# Changing a minibinder against a GntR family regulator

A proline in a short loop, just past the end of a strand, marked this site on a DNA-binding GntR family transcriptional regulator from Micromonosporaceae. Every structure and effect described here was computed, and none was confirmed by experiment.

Target sequence: MPIPHTAREIEADLTRRIAAGEFRPGARLPTYDALAEEYGSARRTVARAVDALKARGLVVGVPGSGTYVAE

Starting binder, 92 residues: GSEEEERREGERVARIVLELLRRARHYRRRLRRLTGKSYRLFQFDITVENGEQRARVKDENGRIVEYSFDEFIELLKREIEKFKRLAEEAEQ

The two are predicted to dock like this:
């Protein structure tokens, strides 16, 4: 059984994917539920990772609309 | 319904904010090329209270200041104008 990704690992991986151009500026990230399934982690763990990306200015969350890549 | 209106409003808010961030990025990247320095935009988080979009902005002292959406948009525009003026000065 694979080990679930930690919030730190998810943050790092999303940072790498953004830097690699997988998500262009203005693109919407997958939902928290989709990311949770992808990383094998709880939704709350994904939320922590995305909060870290917000604090770094890499994404912006818009309530009711989603999370968008800022850079 | 009102859920659909809320979703449309969120999408509209996202478009406005993302366009301003794109403009800020344009000048911040130009400044880096011209000066060799990194110019950062303030940190912020968009929230909703009582159906209204608001922003929480971290100032230079680490203090959180809350703005209405309109005030936040004006703050962003002023910051972009600052970057633009600095870039123009650096080009002289």
């Amino acid at each position: 059984m694979p080990i679930p990704h930690t919030a730190r690992e998810i943050e790092a991986d999303l940072t790498r994917r953004i830097a690699a151009g997988e998500f262009r500026p203005g693109a919407r990230l997958p939902t928290y539920d989709a990311l949770a399934e992808e990383y094998g982690s709880a939704r709350r763990t994904v939320a922590r990772a995305v909060d870290a990306l917000k604090a770094r200015g890499l994404v912006v969350g818009v309530p009711g609309s989603g999370t968008y890549v800022a850079e | 319904g009102s859920e659909e209106e809320e979703r449309r409003e969120g999408e509209r808010v996202a478009r406005i904010v993302l366009e301003l961030l794109r403009r800020a990025r344009h000048y911040r990247r130009r400044l880096r090329r011209l000066t060799g320095k990194s110019y950062r935009l303030f940190q912020f988080d968009i929230t909703v209270e009582n159906g209204e979009q608001r922003a929480r902005v971290k100032d230079e002292n680490g203090r959180i200041v809350e703005y209405s959406f309109d005030e936040f948009i004006e703050l962003l525009k002023r910051e972009i104008e600052k970057f633009k003026r600095l870039a123009e000065e650096a080009e002289q």

The binder's first strand placed I46 and V48 against that proline, target P63, and F44 against target V60. On its first helix, V13, A14 and L18 covered target V62 and Y68, while R25 and R28 reached target E71. Each step was built on, and compared with, the best design so far, called the baseline.

## Step 1: E11->D + A14->T

E11->D + A14->T on the target: a probable large impairment. In the baseline, binder E11 had grazed target S65, and binder A14 had rested on target V62 and Y68. The variant could not be placed with confidence. Branched threonine may have crowded the alanine's space, but this step could not separate the changes.

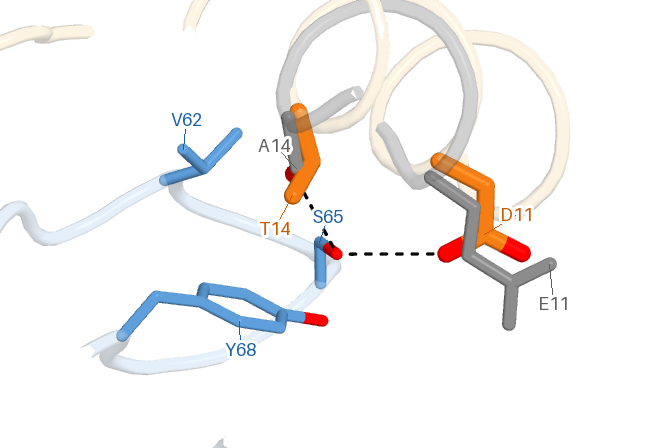
Binder E11->D + A14->T near target V62, S65 and Y68, with old side chains gray, new ones orange and target residues blue. Only one of the repeated predictions is pictured each time, with dashes for its possible hydrogen bonds; the text follows the consensus of the predictions, so the two can differ.

## Step 2: Q53->Y

The Q53->Y variant was predicted to bind tighter than the baseline. On the binder's second strand, glutamine had only brushed target P63. Tyrosine packed against target V62 and hydrogen-bonded to the P63 backbone, so its ring and hydroxyl plausibly suited a nonpolar patch with exposed backbone. Binder R25 also gained a hydrogen bond to the backbone of target E71. This became the baseline.

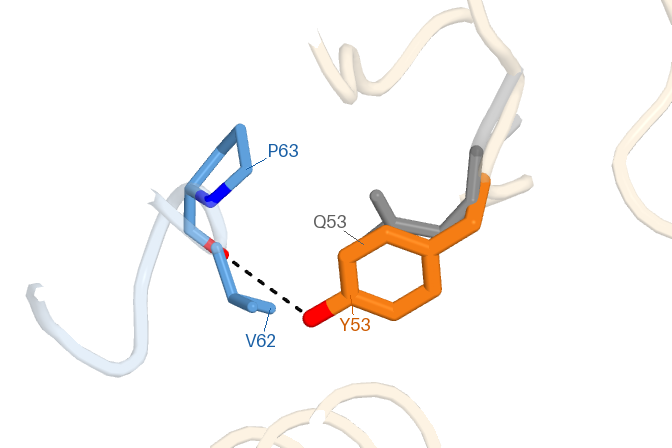
Binder Q53->Y beside target V62 and P63.

## Step 3: E11->V + V17->Y

Applied to this binder, E11->V + V17->Y was predicted to be highly detrimental to binding. Binder E11 had skimmed target S65 and Y68, and binder V17 had leaned on target V60. No reliable arrangement emerged for the variant. Tyrosine might have been too bulky there, though either change could have been responsible.

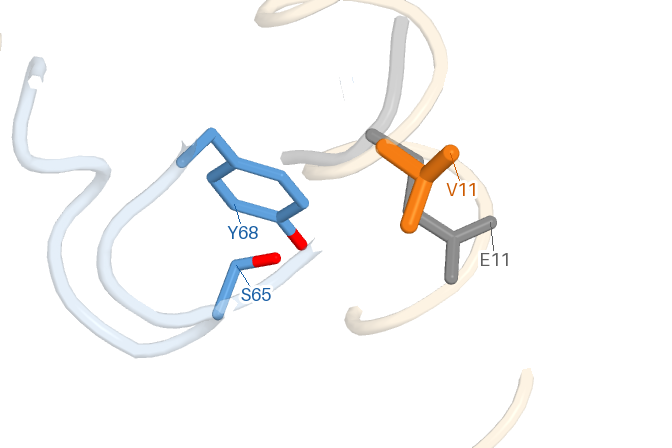
Binder E11->V near target S65 and Y68.

## Step 4: L18->N

Taken on its own, L18->N appeared to strongly disfavor predicted binding. The leucine, on the first helix, had spanned target V60, Y68 and A70, whereas asparagine touched only target E71. A shorter, polar side chain probably left that hydrophobic patch poorly covered.

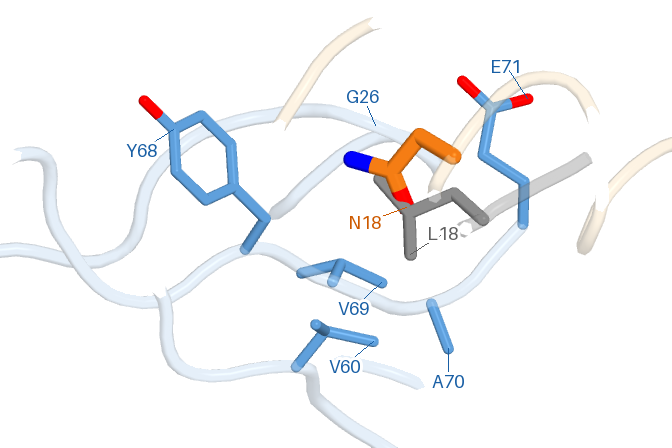
Binder L18->N among target V60, Y68, A70 and E71.

## Step 5: R22->K

Computed against the baseline, R22->K came out flat for binding. The helix arginine had formed a salt bridge with target E71, while lysine made no lasting contact. Binder R25 also lost its hydrogen bond to the E71 backbone. These polar links apparently contributed little, and the baseline stayed.

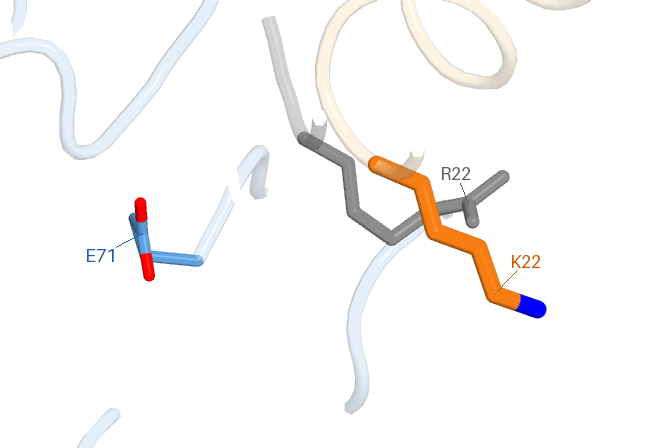
Binder R22->K near target E71.

## Step 6: I46->W

I46->W on the target: a probable severe impairment. Isoleucine on the first strand had packed against target P63, and with tryptophan the model found no dependable placement. The large ring system likely did not fit between the strand and the target loop.

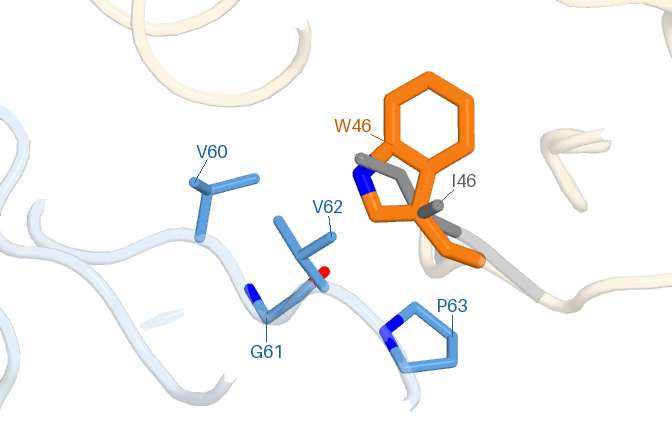
Binder I46->W beside target V60, G61, V62 and P63.

## Step 7: R25->N + V48->W

The R25->N + V48->W variant and the baseline were predicted to bind about the same. Binder N25 kept the arginine's hydrogen bond to the backbone of target G57 and still hydrogen-bonded to target E71. Binder W48, like valine, lay against target P63.

Binder L21, R29 and Y53 gained contacts with target A70, E71 and P63, respectively, without a net benefit. The two changes may have been individually mild or may have offset each other, and neither was kept.

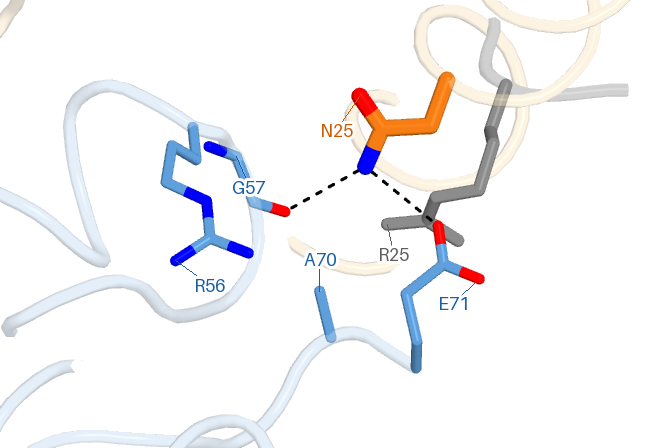
Binder R25->N near target G57, A70 and E71.

## Step 8: E11->Q

In this binder, E11->Q was predicted to be neutral for binding. Glutamate and glutamine both made only glancing contact with target S65 and Y68, suggesting that the charge mattered little in this baseline. Glutamate was retained.

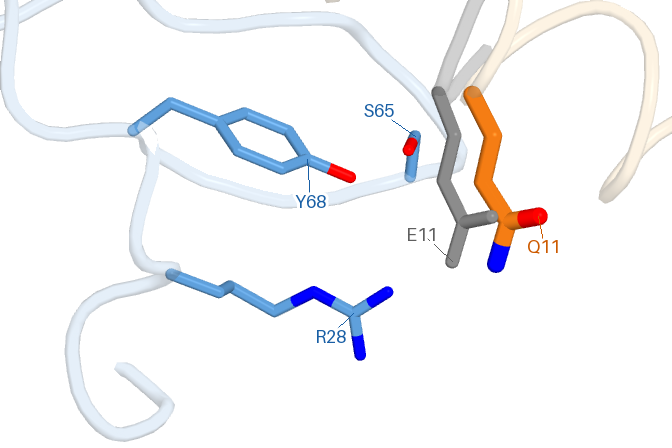
Binder E11->Q near target R28, S65 and Y68.

## Step 9: V48->R

By itself, V48->R appeared to favor binding in the model. Arginine packed on target P63 as valine had, and binder Y53 now packed there too. No salt bridge appeared, so the gain may have come from the long aliphatic stem helping to enclose the proline. The change joined Y53 in the baseline.

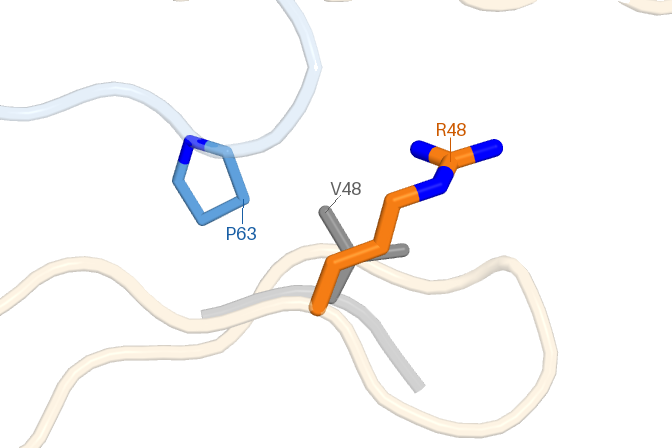
Binder V48->R beside target P63.

## Step 10: A24->E

The computed outcome for A24->E was flat for binding. Neither side chain at this helix position made steady contact with the target, so the added charge presumably had no partner. The change was dropped.

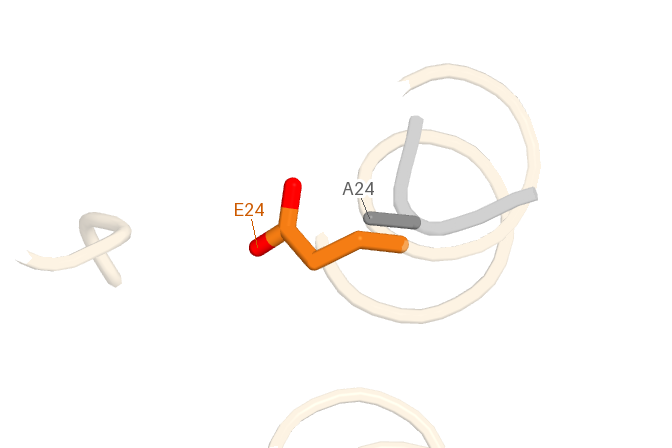
Binder A24->E, with no target residue close enough to draw.

## Step 11: E6->L

E6->L on the target: a probable wash. Near the start of the helix, glutamate had grazed target G64, and leucine packed against it. Glycine offers little surface to bury, which may explain why the closer contact brought no benefit. Binder E6 stayed.

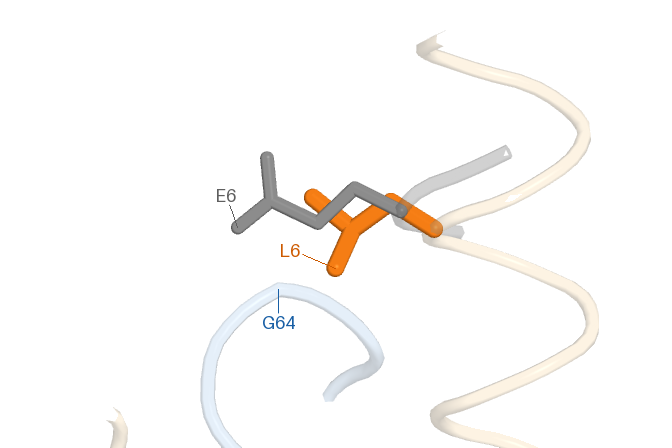
Binder E6->L beside target G64.

## Step 12: K37->R + Y53->I

Set against the baseline, the K37->R + Y53->I variant was predicted to bind weaker. Binder loop position 37 had no steady target contact with either residue. Isoleucine gave up the tyrosine's packing on target V62 and P63 and its hydrogen bond to the P63 backbone. That made position 53 the likelier cause, although it was not isolated.

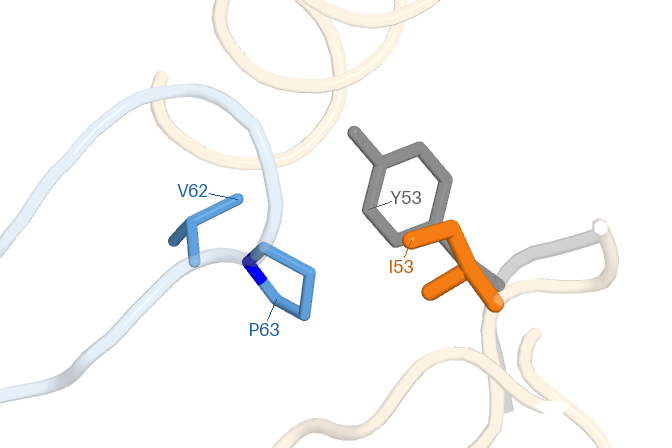
Binder Y53->I near target V62 and P63.

## Step 13: R7->L + Y53->R

Applied together, R7->L + Y53->R were predicted to be detrimental to binding. Binder L7 packed on target S65, where arginine had only brushed G64 and S65. Binder R53 kept the hydrogen bond to the target P63 backbone but lost the ring's packing, and binder I46 also came away from P63. This suggested that the hydrogen bond alone was not enough, though L7 could have contributed to the decline.

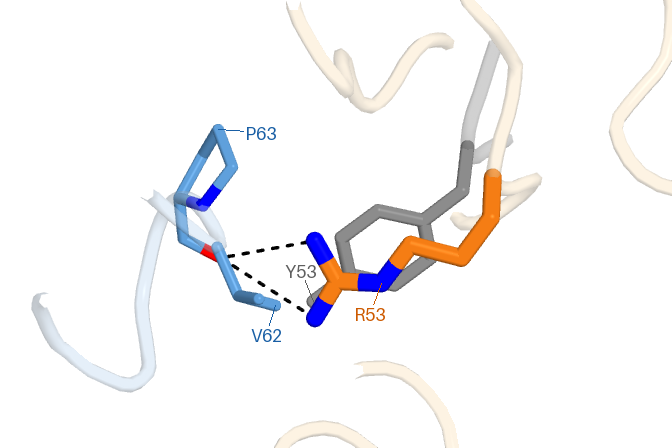
Binder Y53->R near target V62 and P63.

## Step 14: R7->Q

Taken alone, R7->Q appeared binding-neutral in the prediction. Glutamine skimmed target G64 and S65 as arginine had, and also grazed target R28. Removing the positive charge from this peripheral helix position did not seem to matter, and the baseline stood.

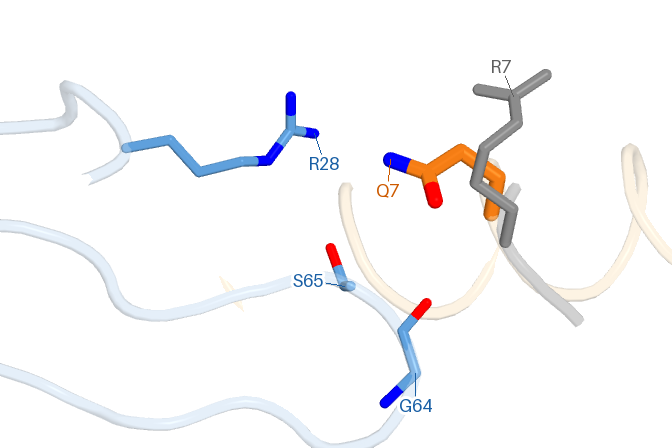
Binder R7->Q near target R28, G64 and S65.

## Step 15: R7->E + E11->D

Computed against the baseline, R7->E + E11->D was positive for binding. By this point binder E11 had a salt bridge to target R28. The shorter aspartate kept it and added a hydrogen bond to target S65. Binder E7 only grazed target R28 and G64, but its negative charge may have suited the nearby arginine. Elsewhere, binder R25 gained packing on target P25, while binder L18 left target A70 and binder Y53 left target V62.

The pair was carried forward, with the credit unresolved. The presence of D11 here also pointed to T14 as the problem in step 1, although the baselines differed.

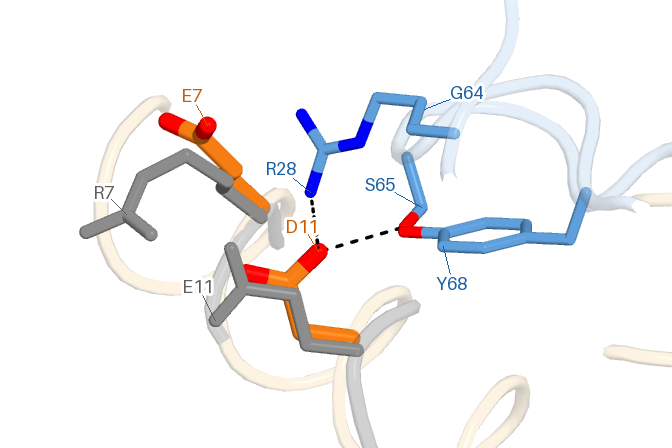
Binder R7->E + E11->D near target R28, G64, S65 and Y68.

## Step 16: E7->W + A14->M

E7->W + A14->M on the target: a probable major impairment. Binder W7 lost the glutamate's light contacts, and binder M14 still lay on target V62 and Y68. Binder D11 lost its links to target R28 and S65. Extra bulk may have displaced the helix, but neither change could be blamed alone.

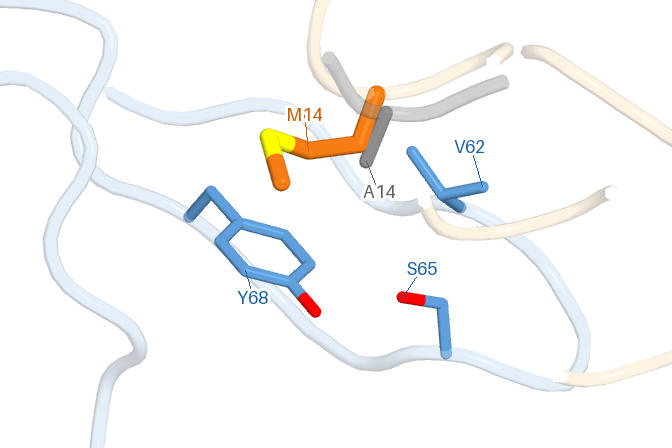
Binder A14->M near target V62, S65 and Y68.

## Step 17: A14->I

The A14->I variant was predicted to bind weaker than the baseline. Isoleucine kept the alanine's contacts with target V62 and Y68 and reached target V60, and binder Y53 regained target V62. However, binder L18 and L21 lost target V60, and binder D11 lost its salt bridge to target R28. The larger residue probably wedged the helix away, consistent with the paired changes that included threonine or methionine here.

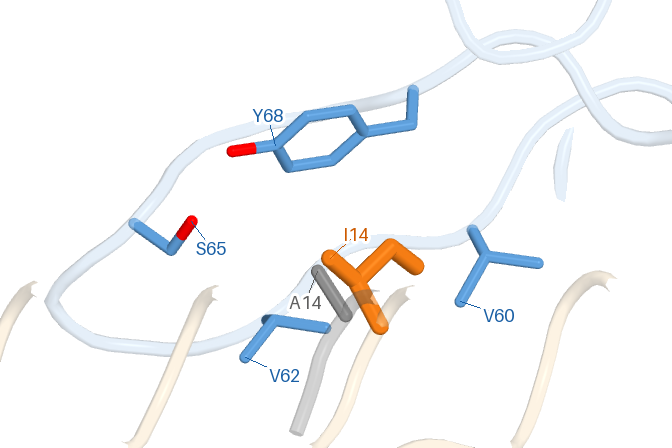
Binder A14->I among target V60, V62, S65 and Y68.

## Step 18: L18->R

For this binder, L18->R was predicted to be highly detrimental to binding. Arginine kept the leucine's packing on target G26 and Y68, and added a hydrogen bond to the G26 backbone and a salt bridge to target E71. It lost target V60, and binder Q43 stopped packing on target A55. As with asparagine, a polar group seemed a poor substitute for hydrophobic cover over V60.

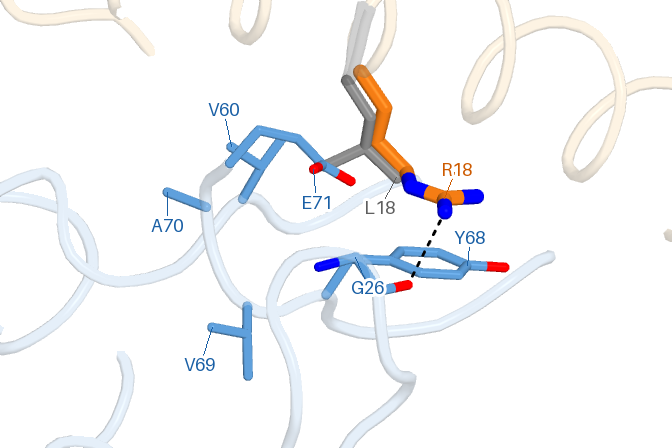
Binder L18->R among target G26, V60, Y68 and E71.

## The resulting design

The best design came from step 15 and carried R7->E + E11->D + V48->R + Q53->Y. It had a confidently modelled interface and was predicted to bind far better than the start.

Final binder: GSEEEEEREGDRVARIVLELLRRARHYRRRLRRLTGKSYRLFQFDITRENGEYRARVKDENGRIVEYSFDEFIELLKREIEKFKRLAEEAEQ

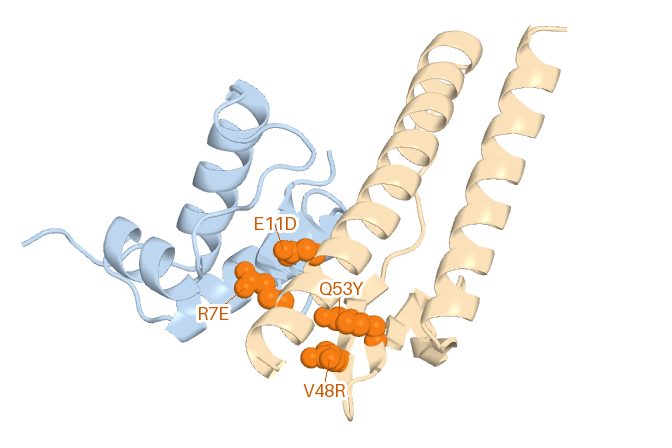
The whole final complex, with the target pale blue, the binder pale orange and side chains that differ from the start as orange spheres.

## What this target wanted

The predictions favored close hydrophobic cover over target V60, V62 and Y68. This came from a small alanine at binder position 14 and a nonpolar leucine at 18, supported by V13, L21 and F44. Around target P63, they favored isoleucine at binder position 46, long-stemmed arginine at 48, and tyrosine at 53, which both packed and hydrogen-bonded to the backbone.

At the edges, the acidic binder pair E7 and D11 was favored near target R28 and S65. Binder Q43 hydrogen-bonded to the backbone of target A55, and binder R25 and R28 met target E71. The changes tried at binder positions 6, 22 and 24 made little difference.

The predictions argued against added bulk at binder positions 14 and 46, polar or charged residues at 18, and probably loss of the ring at 53. New polar contacts at the rim did not make up for disturbed packing at the center.